# Nanobody replacements at the surface of a phage protein

Target, a phage protein: MKKVIVFFNSESAVVVSVMKSITTIIREYPNGEKAHLQIMSAGFPSLTGDHKIVHVASDRDVTSEEIIAAASKLFK

Starting nanobody (VHH): QVQLVESGGGVVQTGDSLMLSCTVSGHTSGIKVMGWFRQTPRKQREFVAAIDTSSGVEIYGNSVKGRFTVSRDNAKNMVYLRMNSLKPEDTAVYFCAVGSRGILLLYREEFYDYWGQGTQVTVSS

Predicted starting complex, target first:
Amino acid sequence: MKKVIVFFNSESAVVVSVMKSITTIIREYPNGEKAHLQIMSAGFPSLTGDHKIVHVASDRDVTSEEIIAAASKLFK
Amino acid sequence: QVQLVESGGGVVQTGDSLMLSCTVSGHTSGIKVMGWFRQTPRKQREFVAAIDTSSGVEIYGNSVKGRFTVSRDNAKNMVYLRMNSLKPEDTAVYFCAVGSRGILLLYREEFYDYWGQGTQVTVSS
């Protein structure tokens, strides 16, 4: 299993667990449309000491600061 | 106007390492992300990796995670791609690109504003 931080529909980020082989998170908007969110790997080489990897998926543009904040809050 | 020039491509053997460089020049003040894509003759352009110029946060595509490392030198406006454990499947033209958007949608090529001409990497078995 791997944990993925999901940014979807302008909601607060959430963490889901999926099998390691999964590459896409499927979500549905309120109007019934489906989104296929590609899972990406985010690395933090100099900000958090060692080179840490988190998994993320998003339907929107997300800044590095948003990823760092979500990782800190949800994995603390 | 922003110009990008890739260098470091070439012919190597399976298992070799190679480092690509991209020099970014011109009006660079709005650039927030620097990234790498690759293109083979029979496939769509594939996202490889990107790095945020401020935070140093890196994003990797699934096919290269663990083997490739993206890095940057902000003082020189350069971005690098260190490629280790190269396979024949890595054979492609590699393009650097830069954009002004946040990092997560930058696996999608339409969010990059400026592109280099590409450098060929060929990995022999």
């Amino acid at each position: 299993m791997k944990k993925v931080i999901v940014f979807f529909n302008s909601e607060s980020a959430v963490v889901v667990s999926v099998m390691k082989s999964i590459t896409t998170i499927i979500r549905e908007y309120p109007n019934g449309e489906k989104a296929h969110l590609q899972i990406m790997s985010a690395g933090f080489p100099s900000l958090t000491g060692d080179h840490k990897i988190v998994h993320v998926a998003s339907d929107r543009d997300v800044t590095s600061e948003e990823i760092i904040a979500a990782a800190s809050k949800l994995f603390k | 106007q922003v110009q990008l020039v890739e260098s470091g491509g070439g012919v190597v053997q399976t298992g070799d390492s190679l480092m690509l460089s991209c020099t970014v020049s011109g009006h660079t003040s709005g650039i927030k992300v620097m990234g790498w894509f690759r293109q083979t003759p029979r496939k769509q352009r594939e996202f490889v990796a990107a790095i945020d110029t401020s935070s140093g946060v890196e994003i990797y595509g699934n096919s290269v995670k663990g083997r490739f490392t993206v890095s940057r030198d902000n003082a020189k406006n350069m971005v690098y791609l260190r490629m280790n454990s190269l396979k024949p499947e890595d054979t492609a033209v590699y393009f650097c690109a830069v954009g002004s958007r946040g990092i997560l949608l930058l696996y999608r090529e339409e969010f990059y504003d400026y592109w280099g001409q590409g450098t060929q990497v060929t990995v022999s078995s």

The site on the target comprises a strand around M40 to G43, an acidic loop from D59 to V62, and a helix bearing S64, E65, I67 and I68. The nanobody's CDR2 initially lies against the strand and helix, while CDR3 meets the loop and the hydrophobic side chains beside it.

All structures and binding effects described here are calculated, and none has been measured. Numbering runs sequentially along each chain, without an antibody scheme. Replacements are always in the nanobody, and each trial is compared with the working design, the best one up to that point.

## CDR2 and CDR3 along the target's helix and loop

Trial 1 makes two CDR2 replacements, S to L at position 55 and V to A at position 57, and computed binding is about unchanged. Leucine gives up serine's hydrogen bond to target S64 but packs against target F44, S64, E65 and I68. Alanine retains only F44 from valine's contacts with F44, S64 and I68. The larger residue may cover what the smaller one vacates, although nanobody Y60 also loses its backbone hydrogen bond to target S41. The starting sequence remains the working design.

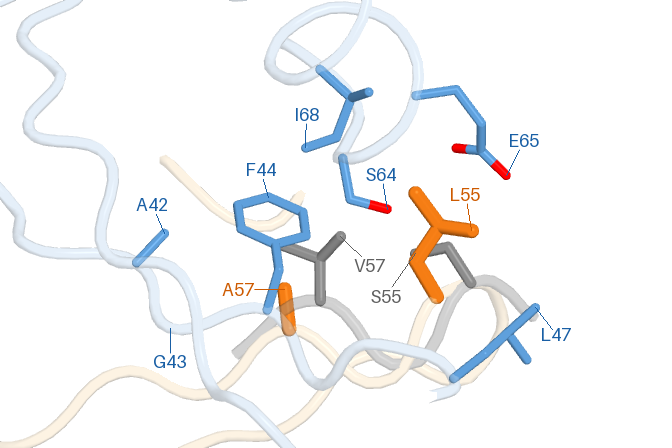
S to L at position 55 and V to A at position 57 near target F44, S64 and I68, with old side chains gray, new ones orange and target residues blue. These views use one predicted model apiece and draw its polar contacts as dashes; a bond that most other predictions lack is treated as absent in the text.

Trial 2 combines G to I at position 56, in CDR2, with L to F at position 105, in CDR3. It ranks lower and is dropped. The glycine only grazes target G43 and P45, and the leucine rests on target R60 and D61. The variant cannot be placed on the target reliably, so contacts cannot show which larger side chain is responsible.

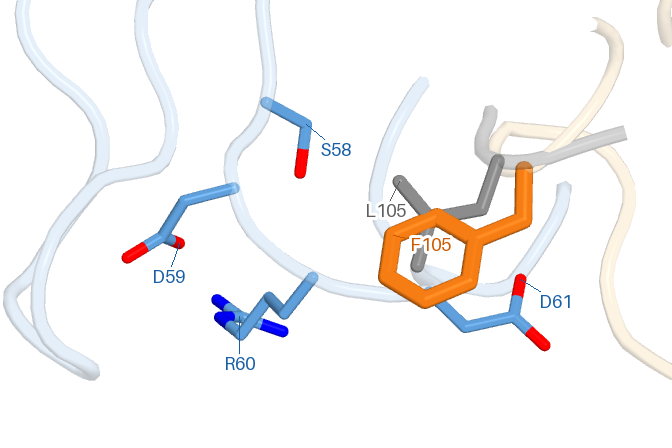
L to F at position 105, beside target S58, D59, R60 and D61.

In trial 3, S to L at position 55 returns with R to I at position 101, in CDR3, and the pair is predicted to be harmless. Leucine again trades a hydrogen bond for packing along the target helix. Isoleucine loses arginine's salt bridge to target D61 and scarcely reaches that residue. Either these polar contacts matter little or the new packing offsets their loss. With no gain, neither replacement is kept.

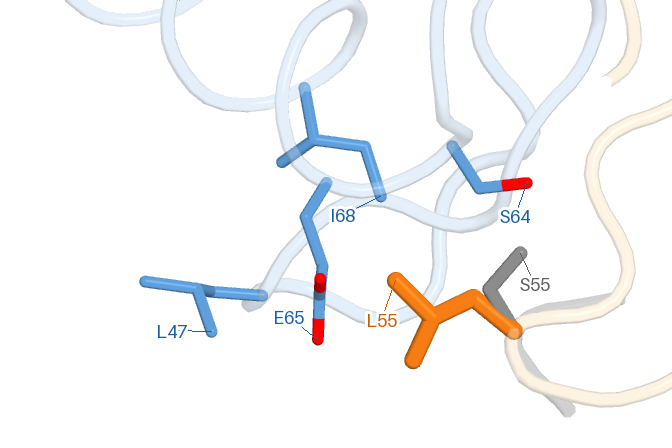
S to L at position 55, beside target S64, E65 and I68.

Trial 4, G to P at position 56 with L to W at position 104 in CDR3, is expected to give a weaker binder and is set aside. Nanobody L104 sits in a largely hydrophobic patch formed by target F7, V56, S58, V62 and I67. Tryptophan may be too large there, or proline may restrict a CDR2 turn that relies on glycine. No dependable model of the complex emerges to separate these possibilities.

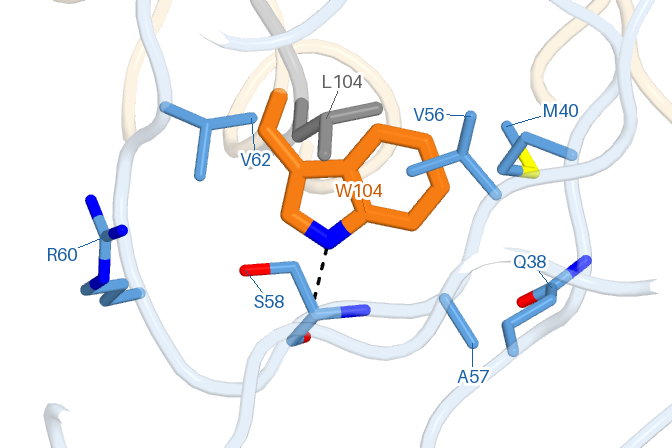
L to W at position 104, near target M40, V56, S58 and V62.

## CDR3 and the surface around target V62

Trial 5 alters adjacent CDR3 residues, G to M at position 102 and I to W at position 103, and computed binding goes down. The original residues make backbone hydrogen bonds, glycine to target D61 and isoleucine to target V62. Added bulk could hinder such a close approach, but the variant's placement is too uncertain to tell. It is not retained.

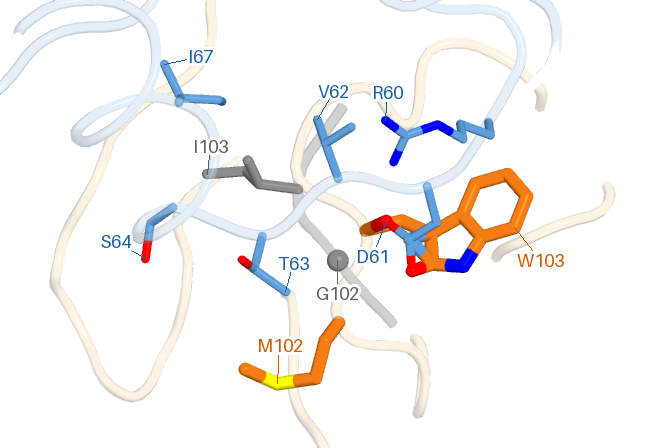
G to M at position 102 and I to W at position 103, near target D61, V62, T63 and S64.

Trial 6 pairs V to S at position 57 with L to W at position 104. The result ranks far lower and is discarded. Both original side chains make hydrophobic contacts, valine with target F44 and I68, and leucine with the patch around target V62. Making one polar and the other much larger plausibly disturbs both areas, though no reliable binding arrangement is found.

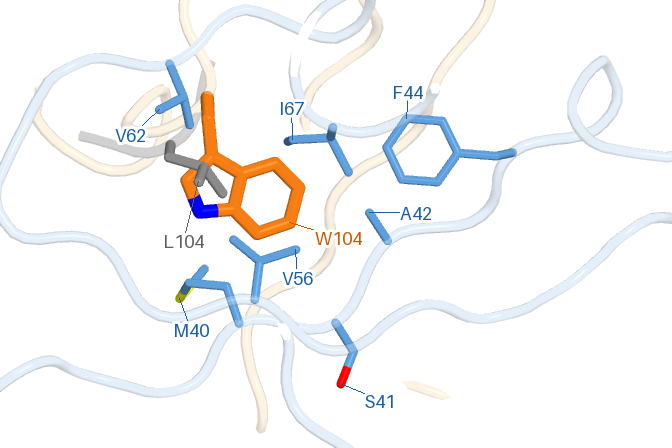
L to W at position 104, near target M40, F44, V56, V62 and I67.

Trial 7 introduces G to P at position 102 and L to R at position 106, both in CDR3. The pair is predicted to be helpful, and this becomes the working design. Leucine 106 has no consistent target contact, whereas arginine lies along target S58 through D61 and hydrogen-bonds to the D59 backbone. Its positive charge suits this acidic loop.

Proline loses glycine's hydrogen bond to target D61 and only brushes T63 and S64. Meanwhile, nanobody L105 gains a backbone hydrogen bond with target V62, and nanobody R108 forms a salt bridge with target D61. CDR3 appears to have shifted along the target, and either replacement could contribute.

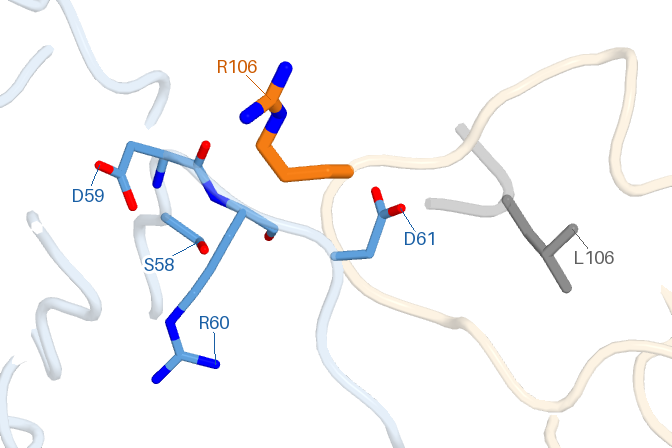
L to R at position 106 beside target S58, D59, R60 and D61, with the old binder laid onto the new pose.

## The CDR2 strand and the flanking CDR3 contacts

Trial 8 makes a single CDR2 replacement, E to D at position 58. Computed binding goes down sharply, so glutamate stays. Aspartate preserves the backbone pairing with target G43 and the hydrogen bond to target H51, while exchanging packing on G43 for a further hydrogen bond to its backbone. Glutamate's extra reach may matter, but these modest differences do not explain so large a fall.

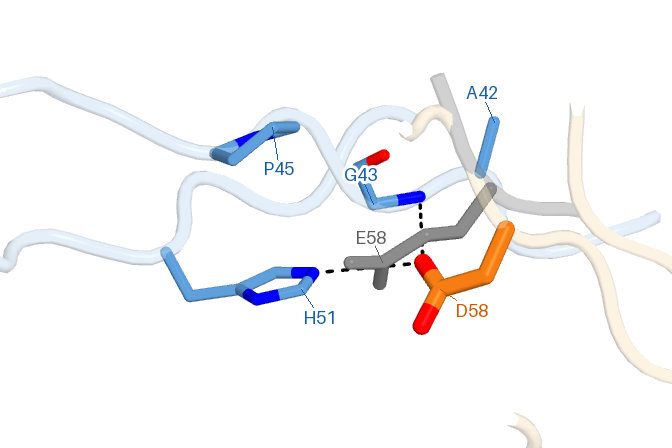
E to D at position 58, near target G43, P45 and H51.

Trial 9 combines S to T at position 55 with F to Y at position 111, in CDR3. This is expected to be a stronger binder, and both replacements enter the working design. Threonine keeps the hydrogen bond to target S64 and, with its extra methyl group, packs on S64 and I68. Tyrosine keeps phenylalanine's packing on target D61 and adds a hydrogen bond to it. Each extends an existing contact, although their separate contributions are unknown.

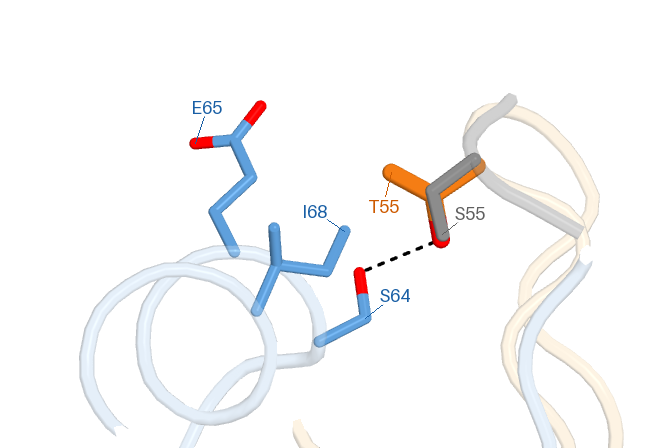
S to T at position 55, beside target S64, E65 and I68.

Trial 10, V to I at position 57 with I to V at position 103, ranks lower and is not carried forward. Position 57 still touches target F44, S64 and I68, and position 103 still rests on target D61. Nanobody E58, however, loses its packing on target G43 and H51. The larger neighbour may nudge it away, but the contacts give no firm explanation.

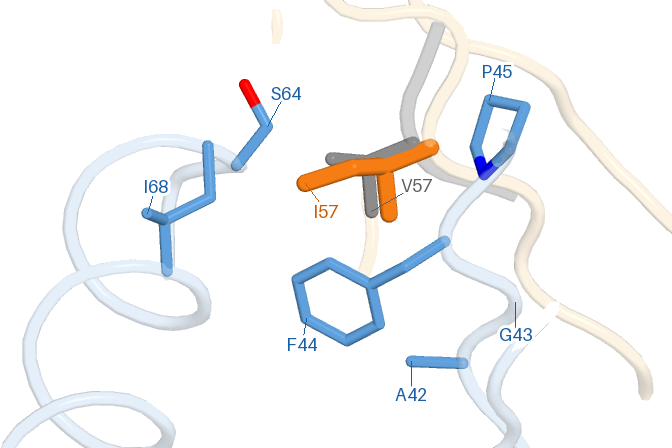
V to I at position 57, near target F44, S64 and I68.

Trial 11 applies E to R at position 58 and R to F at position 106, a combination predicted to be very harmful. Arginine 58 still hydrogen-bonds to target G43 and H51 but no longer packs against them. Phenylalanine lies on the acidic target loop without a positive charge or the hydrogen bond to D59, and nanobody L105 loses contact with target F7. Either replacement could account for the decline, and neither is kept.

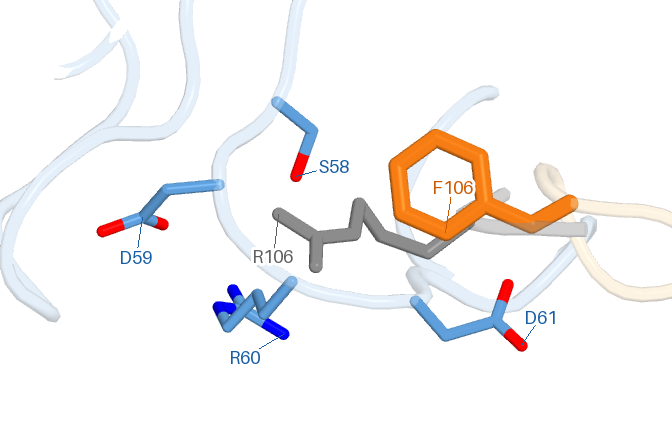
R to F at position 106, beside target S58, D59, R60 and D61.

In trial 12, V to P at position 57 is tested alone. The variant is expected to be a much weaker binder and is dropped. Valine nestles against target F44, S64 and I68, while the proline variant has no reliable placement. Proline lacks a backbone NH and restricts the chain, so it may distort the segment that pairs with target G43.

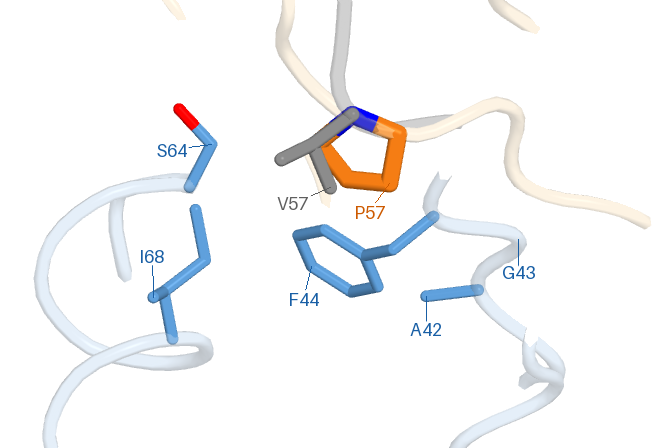
V to P at position 57, near target G43, F44, S64 and I68.

## The surfaces around target M40 and S64

Trial 13 joins T to N at position 55 with R to Y at position 106. Computed binding goes down, and the working design stands. Asparagine keeps the hydrogen bond to target S64 and the contact with I68 but loses packing on S64. Tyrosine leaves target D59 and R60, instead touching M40 and hydrogen-bonding to the S58 backbone. As in trial 11, nanobody L105 loses target F7, suggesting that arginine 106 helps seat its neighbour.

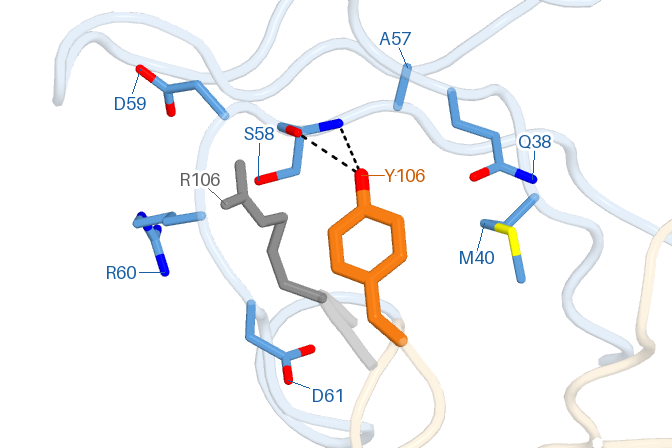
R to Y at position 106, near target M40, S58, D59 and R60.

Trial 14 changes only Y to Q at position 107, in CDR3. It ranks higher and becomes the working design. Glutamine packs on target M40 just as tyrosine does, while nanobody R106 gains a salt bridge with target D61. The slimmer, more flexible side chain may let the adjacent arginine settle against the acidic loop.

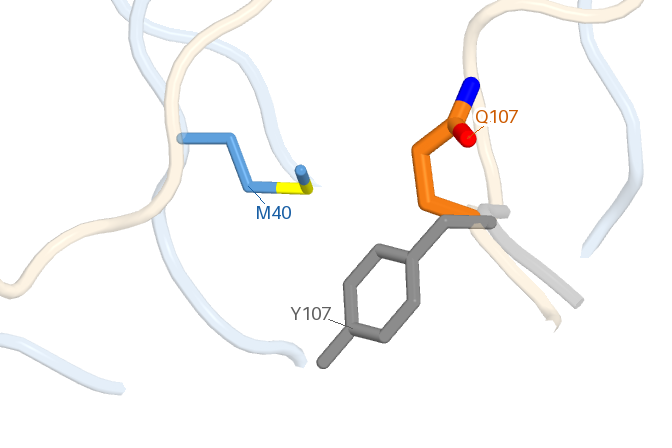
Y to Q at position 107, beside target M40.

Trial 15, V to H at position 57, is predicted to be strongly harmful, so valine is retained. A larger, polar ring replaces the compact side chain against target F44, S64 and I68, and the complex can no longer be modelled with confidence. Together with the other variants here, this suggests a tight, mostly nonpolar space.

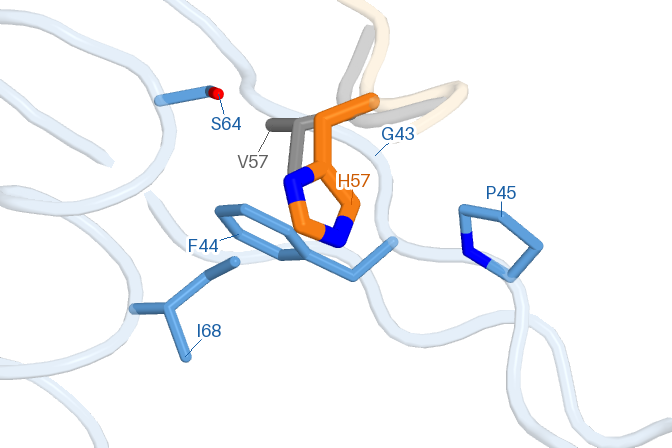
V to H at position 57, near target F44, P45, S64 and I68.

Trial 16 makes two CDR2 replacements, D to T at position 52 and E to N at position 58. The variant ranks far lower and is not adopted. Threonine removes a negative charge near target E65 but also gives up the hydrogen bond to target S64. Asparagine stays paired with target G43 yet loses H51 entirely. Nanobody F47 and I59 also lose packing on target M40 and A42, respectively, suggesting wider loosening that cannot be assigned to one replacement.

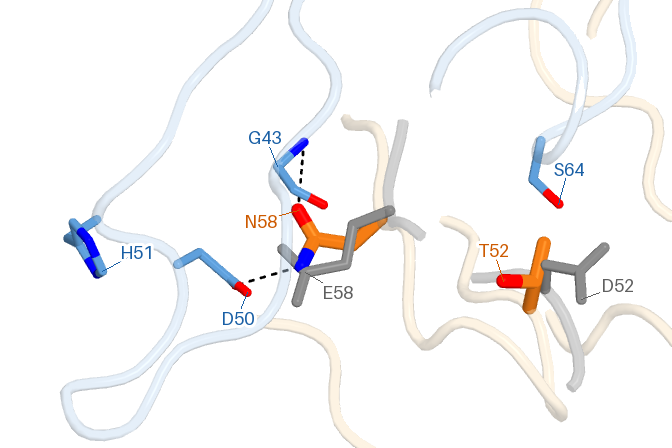
D to T at position 52 and E to N at position 58, near target G43, H51 and S64.

## The whole interface

The best design is that of trial 14, carrying T55, P102, R106, Q107 and Y111. It is expected to be a much stronger binder than the starting nanobody, and its interface is modelled with confidence.

Final sequence: QVQLVESGGGVVQTGDSLMLSCTVSGHTSGIKVMGWFRQTPRKQREFVAAIDTSTGVEIYGNSVKGRFTVSRDNAKNMVYLRMNSLKPEDTAVYFCAVGSRPILLRQREEYYDYWGQGTQVTVSS

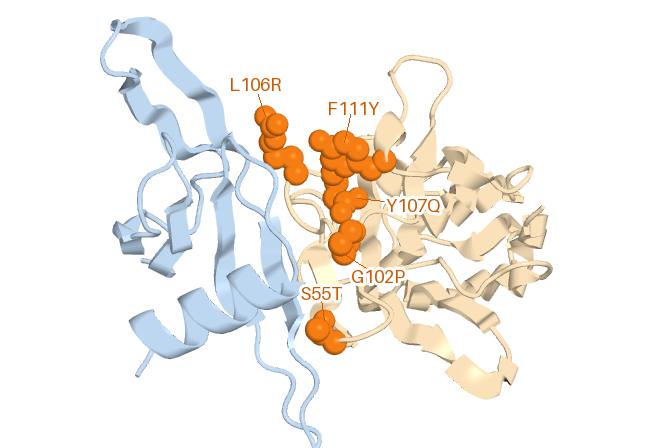
The final complex, with the target pale blue, the binder pale orange and side chains that differ from the start as orange spheres.

In CDR2, the predictions favor compact residues against the target helix: D52 and T55 to hydrogen-bond with target S64, and a small hydrophobic V57 against target F44 and I68. Alanine at position 57 is tolerated in the company of L55. Nanobody E58 and Y60 pair with the target strand, and every variant lacking glutamate at position 58 ranks far lower.

In CDR3, they favor aliphatic side chains beside target V62. Nanobody L104 and L105 now hydrogen-bond to its backbone, and L105 occupies the hydrophobic patch first held by L104. The acidic target loop suits a positive R106 and the hydroxyl of Y111, in designs that also carry P102, while glutamine is preferred to tyrosine at position 107.

The predictions argue against proline or histidine at position 57 and against shortening E58. Less firmly, since they are tested only in pairs, they also disfavor replacing G56 and placing aromatic rings at nanobody positions 103 to 106.